Edits to a minibinder against a Pseudomonas DUF6088 family protein

The target is a DUF6088 family protein from Pseudomonas.

Target sequence: MKTLPQTILEQSRQLPEGGMLAARDFLHLGSRAAVDQAFSRLAKAGLLIRVLRGLYVAPVTSRFGTRAPAVEKVVQALAQKTQDVITDSGARAANGLG

Starting binder sequence: SEEERKKRIKEFLAIIVEAQIHGIPADVFKEEVKRYVKKIKSKKVRKALKNAVKAILEMAYFDDDEDEEERRMLEIALEVLDEYD

Backbone model:
């Protein structure tokens, strides 16, 4: 029985350095409040790093400790996320308004 | 070009990410955004920058009044881009 925070952490480990999790993508697993709280608690525990509201990255772990991902990799992931949202919005417009 | 558009999006998003990480005051952020946007000659590129910021606002879904400073920062970026249209 995986909890919401465990599911979020598991998915974060599947991402490359700088890979980004959007809290909105987890709303099928809980209420907005529950998802927001799970992400906030993980960030407070040092297991995720908040970039912007609802947008988190995993720290890079080594034998010498943890660090934030390189800014360039975070920006690359954010750019990809914005493109994905734009593409989805375009598909929605084509389906709804023509 | 598409390569130029992608490069500009990444540069602009870096301004936003770095400003958020370092807690940059809104007026300092606004001036940095203006300085960057003045370099953009292409209307297509400016539109791509606006769409990227709007996508961030959608993903973050500021539908309550928490994090007003972050929301305001993103809105400042849109205001500057609109000013140079």
């Amino acid at each position: 029985m995986k909890t919401l925070p465990q599911t979020i952490l598991e998915q974060s480990r599947q991402l490359p350095e700088g890979g980004m999790l959007a809290a909105r993508d987890f709303l099928h697993l809980g209420s907005r409040a529950a998802v927001d709280q799970a992400f906030s608690r993980l960030a407070k525990a040092g297991l995720l790093i908040r970039v912007l509201r609802g947008l988190y990255v995993a720290p890079v772990t080594s034998r010498f400790g943890t660090r934030a991902p390189a800014v360039e990799k975070v920006v690359q992931a954010l750019a990809q996320k914005t493109q994905d949202v734009i593409t989805d919005s375009g598909a929605r417009a084509a389906n709804g308004l023509g | 070009s598409e390569e130029e558009r992608k490069k500009r999006i990444k540069e602009f998003l870096a301004i936003i990410v770095e400003a958020q990480i370092h807690g940059i005051p809104a007026d300092v952020f606004k001036e940095e955004v203006k300085r960057y946007v003045k370099k953009i000659k292409s209307k297509k590129v400016r539109k791509a920058l606006k769409n990227a910021v709007k996508a961030i606002l959608e993903m973050a879904y500021f539908d309550d009044d928490e994090d007003e400073e972050e929301r305001r920062m993103l809105e400042i970026a849109l205001e500057v881009l609109d000013e140079y249209d």

Nothing here is measured: the structures and all effects on binding are computed predictions.

1. The D64->G mutant is predicted to bind less well than the starting design, which remains the reference. This binder loop position makes no steady target contact as either aspartate or glycine, so contacts do not explain the loss. Glycine may make the loop too flexible.

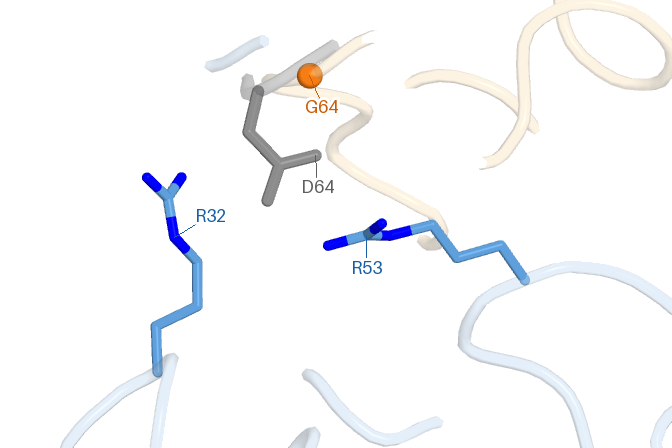
D64->G is shown with target R32 and R53, with the old side chain in gray, the new residue in orange and the target residues in blue. Each close-up shows one of several predicted models, with close polar atoms joined by dashes; the discussion ignores those that don't recur across predictions.

2. For A55->L + I56->L + E66->I, predicted affinity falls sharply. In binder helix 3, L55 keeps target T82 but trades V85 for I86, while L56 keeps target L78 and loses T82. In the loop, I66 only grazes target R53, with which E66 forms a salt bridge. Binder E58 also loses its bridge to target R24. Lost charge pairing and altered packing are both plausible causes, but the edits cannot be separated.

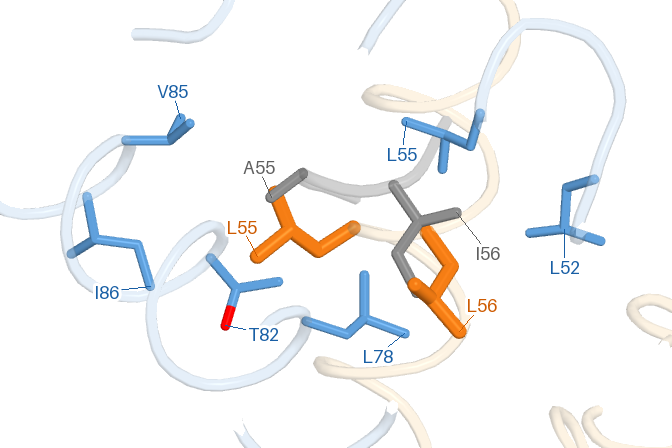
A55->L + I56->L is shown with target L78, T82, V85 and I86.

3. A14->L improves predicted binding. In binder helix 1, alanine touches only target V75, whereas leucine reaches V71 as well. The longer nonpolar side chain probably covers this hydrophobic patch more fully. Elsewhere, binder A52 gains contact with target T82, and binder D67 stops packing against target R53. This mutant becomes the reference.

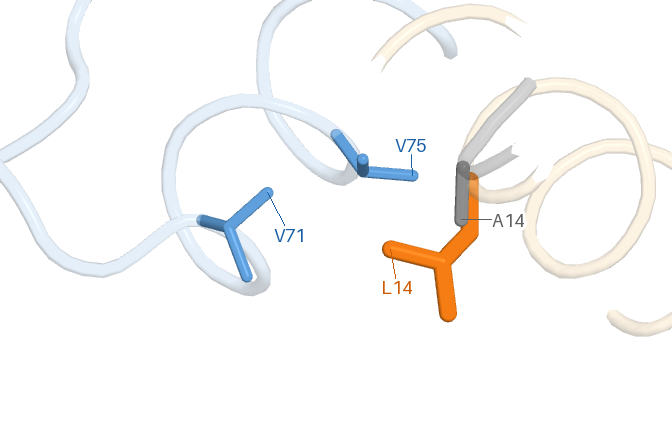
A14->L is shown with target V71 and V75.

4. The A52->L + E66->D + E70->H mutant is expected to be far less able to bind. It yields no reliable bound structure, so its contacts are unknown. In the reference, binder A52 in helix 3 rests against target T82, while binder E66 in the loop and E70 in helix 4 form salt bridges with target R53 and R50, respectively. Added bulk, a shortened acid and a lost negative charge could each contribute.

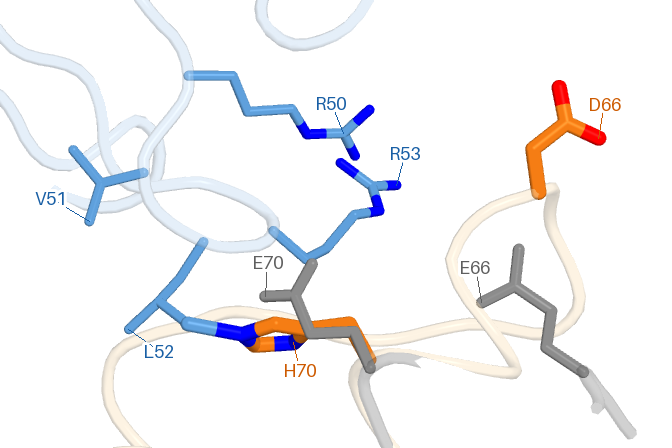
E66->D + E70->H is shown with target R50, V51, L52 and R53.

5. With E58->D, computed affinity decreases. The glutamate in binder helix 3 both lies against target R24 and pairs with its charge; aspartate retains only the salt bridge. Binder A52 also loses target T82. Since charge is conserved, side-chain length appears to matter here.

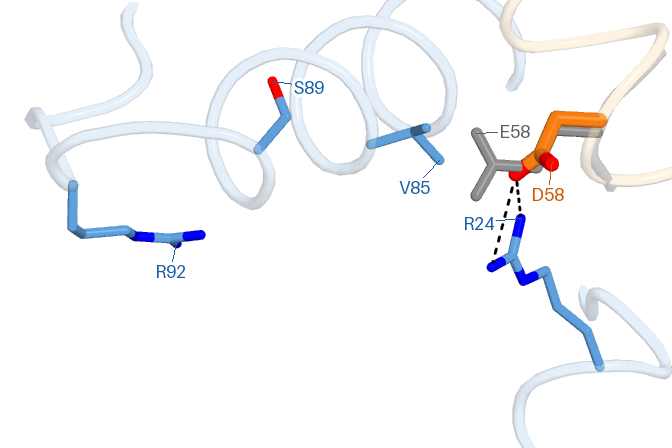
E58->D is shown with target R24, V85, S89 and R92.

6. K30->R + M59->I + D65->E strengthens modelled binding. Binder positions 30, in helix 2, and 65, in the loop, have no steady target contact before or after. In helix 3, I59 keeps methionine's contacts with target R24, L55 and V85, gives up K81 and T82, and gains a backbone hydrogen bond to target R32. Binder Y61 gains a backbone bond to target R53. The shorter, branched isoleucine may help the backbone settle against these arginines, although no edit is tested alone. All three join L14 in the new reference.

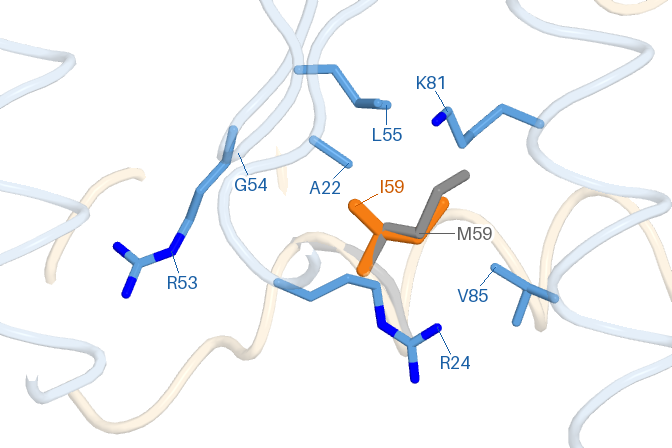
M59->I is shown with target R24, R53, L55, K81 and V85.

7. The D63->S mutant is predicted to bind about as well as the reference and is not carried forward. The binder loop aspartate forms a salt bridge with target R53, whereas serine makes no lasting contact. This bridge seems dispensable, perhaps because binder D67 also pairs with that arginine.

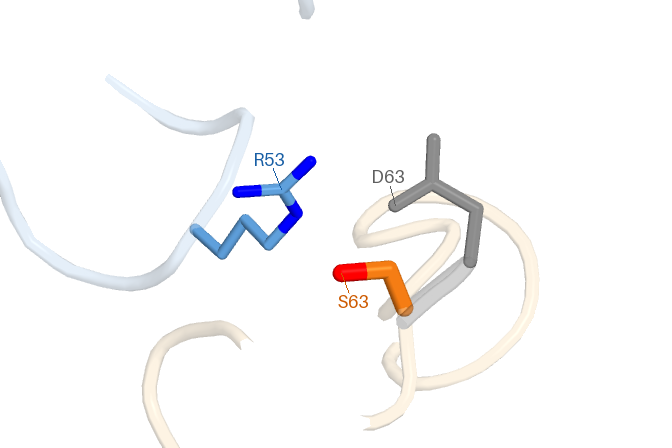
D63->S is shown with target R53.

8. For Q20->H, expected affinity drops steeply. Like glutamine, histidine in binder helix 1 lies against target L52, and it adds a hydrogen bond to the backbone of target V51. However, binder K10 and I56 lose target V75 and L52, respectively, and binder I59 loses its bond to target R32. Accommodating the rigid ring may cost more across the interface than the new bond returns.

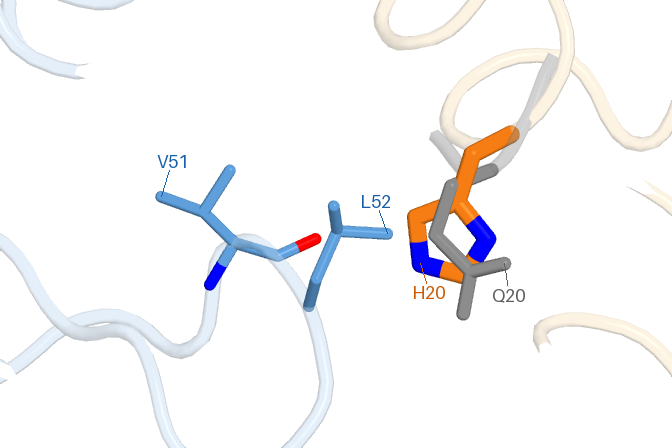
Q20->H is shown with target V51 and L52.

9. I9->K + I56->K + Y61->F severely impairs predicted binding, and the complex cannot be modelled with confidence. In the reference, binder I9 in helix 1 only brushes target A79 and Q83, and binder Y61 in the loop contacts target R32 and R53. Binder I56 in helix 3 sits among target L52, L78 and T82. Placing a charge in that largely nonpolar site is a likely problem, but its effect is not isolated.

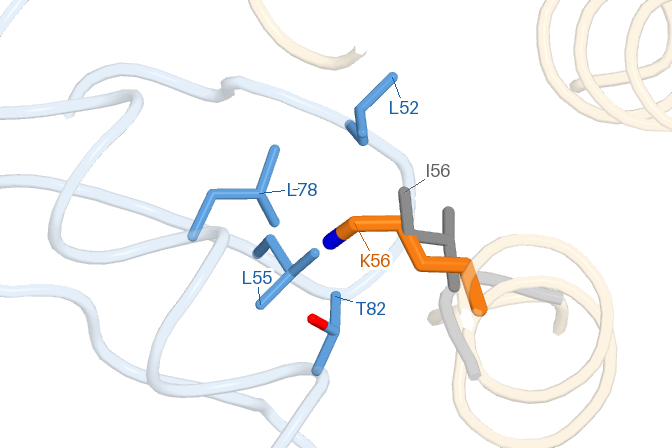
I56->K is shown with target L52, L55, L78 and T82, with the mutant laid onto the earlier design's pose.

10. The D64->G mutant, now made from the current reference, is predicted to be much less able to bind. Again, neither residue holds a target contact. Binder loop neighbor F62 gains target R24 and L27, while binder I59 and A60 lose their backbone bonds to target R32. This suggests that D64 acts indirectly, by maintaining the loop's shape.

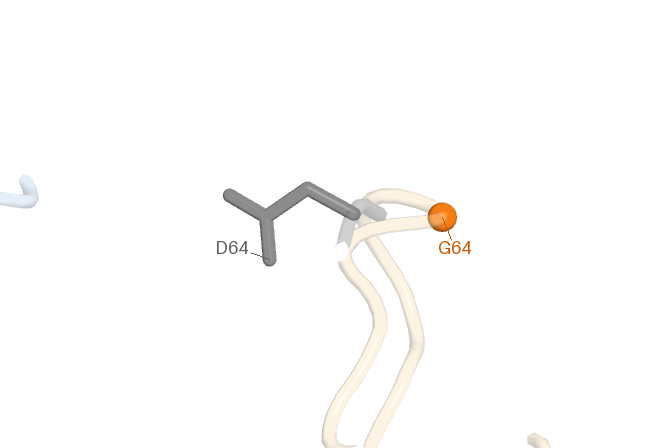
D64->G is shown with the old binder laid onto the new pose and no target residue near enough to draw.

11. With F62->L, modelled affinity is greatly reduced. Either side chain in the binder loop contacts target R53, but binder L14, N51 and I56 lose target V71, I86 and L52, respectively. An aromatic ring can stack with arginine's flat, charged group as leucine cannot, which may help position the whole binder.

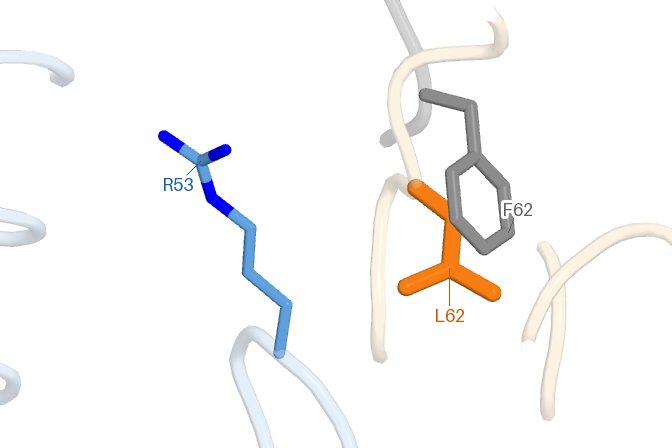
F62->L is shown with target R53.

12. E70->Q strongly weakens computed binding. Glutamine in binder helix 4 keeps the contact with target L52 and the hydrogen bond to the target R53 backbone, but loses the salt bridge to target R50. Binder I59 and A60 also lose their bonds to target R32. Because the two side chains are similar in size, the negative charge is probably what matters.

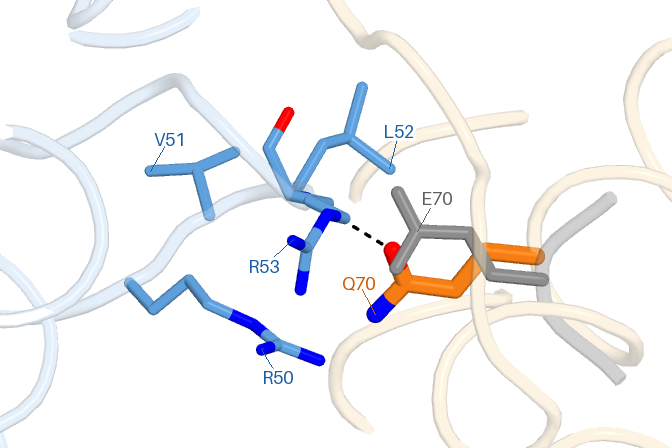
E70->Q is shown with target R50, V51, L52 and R53.

13. The E58->K mutant is expected to bind far more weakly. The salt bridge from binder helix 3 to target R24 gives way to a backbone hydrogen bond, and binder L14 and I56 lose target V71 and L52, respectively. Lysine puts a positive charge near the arginine, so repulsion may compound the lost attraction.

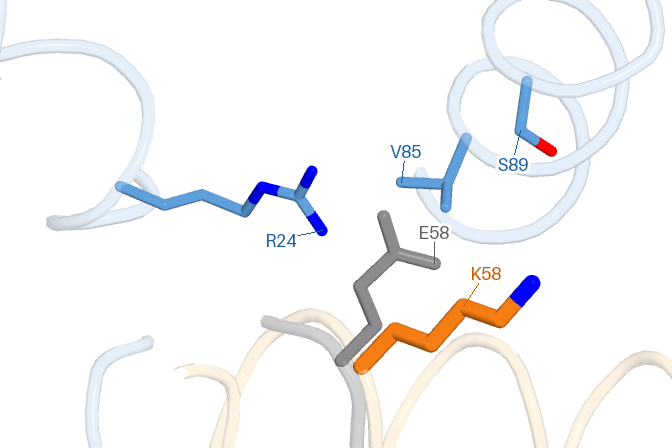
E58->K is shown with target R24, V85 and S89.

14. For A55->F + E58->Y + I59->G, predicted affinity falls far below the reference. All three edits lie in binder helix 3. F55 adds target K81 to T82 and V85, but Y58 makes no steady contact, forfeiting the bridge to target R24. G59 loses isoleucine's packing and makes only a backbone bond to that arginine. The binder shifts on the target, plausibly through the combined changes in bulk and charge.

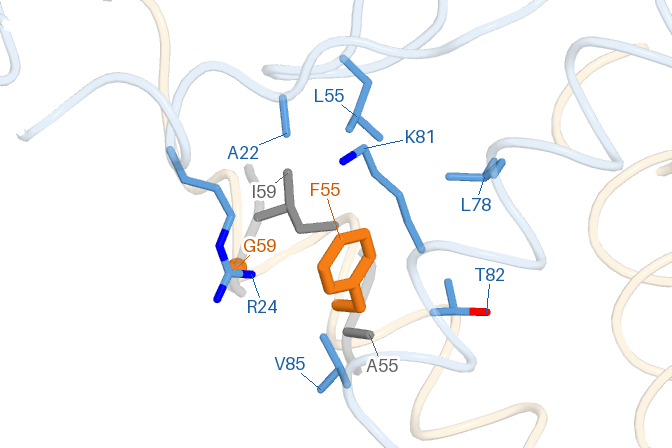
A55->F + I59->G is shown with target R24, L55, K81, T82 and V85.

15. E66->W greatly impairs modelled binding. The binder loop glutamate now only skims target R53. Tryptophan lies against it, but binder D67 loses its packing and salt bridge with that arginine. The large ring may displace a more valuable partner while also making the loop less acidic.

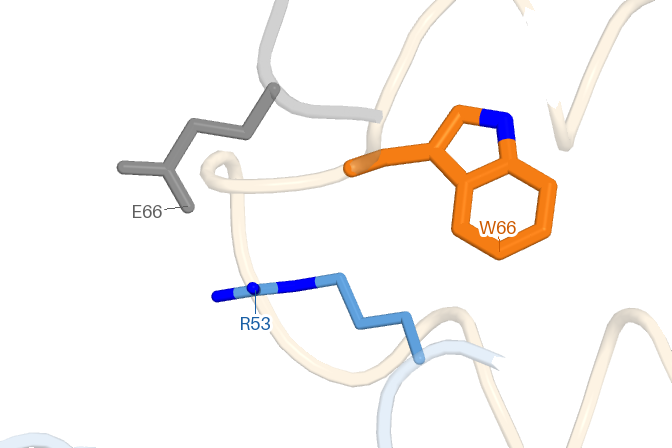
E66->W is shown with target R53, with the old binder laid onto the new pose.

16. The E58->A mutant is predicted to bind much less well. Alanine in binder helix 3 scarcely reaches target R24 and cannot form a salt bridge. Binder L14, I56 and I59 also lose contacts. Together with the aspartate and lysine mutants, this suggests that the position needs both glutamate's charge and its reach.

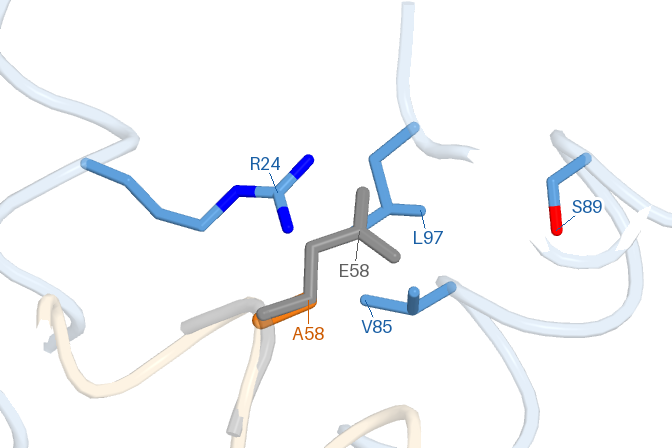
E58->A is shown with target R24, V85, S89 and L97.

17. With A52->V + A60->F + D67->H, computed affinity decreases sharply, and no dependable binding arrangement emerges. In helix 3 of the reference, A52 lightly touches target T82 and I86, while A60 bonds through its backbone to target R32 and R53. Binder loop residue D67 forms salt bridges with target R50 and R53. Crowding by phenylalanine and loss of the acid are plausible causes, but none of the edits is isolated.

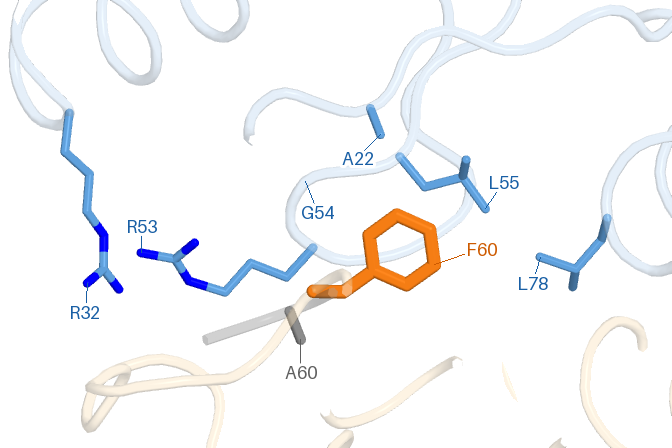
A60->F is shown with target A22, R32, R53, G54, L55 and L78.

The best design overall is mutant 6, which carries A14->L + K30->R + M59->I + D65->E relative to the start. It is predicted to bind better than the starting design, and its interface is modelled with confidence.

Final binder sequence: SEEERKKRIKEFLLIIVEAQIHGIPADVFREEVKRYVKKIKSKKVRKALKNAVKAILEIAYFDDEEDEEERRMLEIALEVLDEYD

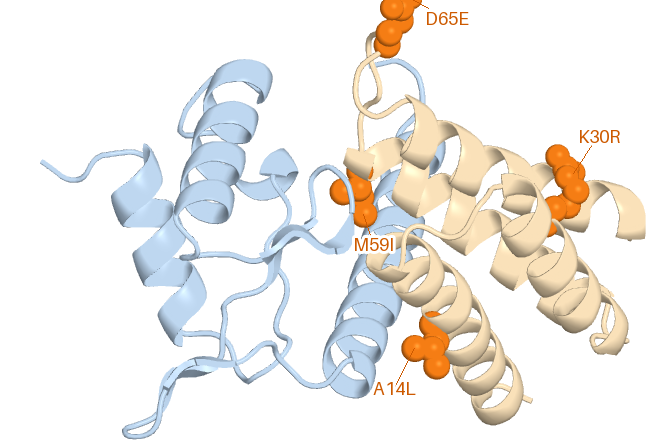
The final complex is shown with the target in pale blue, the binder in pale orange and the side chains that differ from the start as orange spheres.

The predictions favor a binder that fits nonpolar side chains to the target's hydrophobic surface and acids to its arginines. In binder helix 1, leucine is preferred to alanine at 14, where it covers target V71 and V75, and glutamine is preferred to histidine at 20, beside target L52. In helix 3, A55, I56 and I59 together cover target L52, L55, L78, T82 and V85, and the small A60 lies against target R53, although the evidence for these residues comes only from combined edits. Single edits support glutamate at binder positions 58 and 70, facing target R24 and R50, and an aromatic ring at 62 against target R53. Binder D67 appears worth keeping, whereas D63 tolerates serine.

The predictions disfavor shortening, neutralizing or reversing the acid at binder position 58, neutralizing 70, and placing glycine at 64 or tryptophan at 66. Less certainly, they disfavor a charge at 56 and added bulk at 52, 55 or 60. A new local contact tends not to help predicted binding when established contacts are lost across the rest of the interface.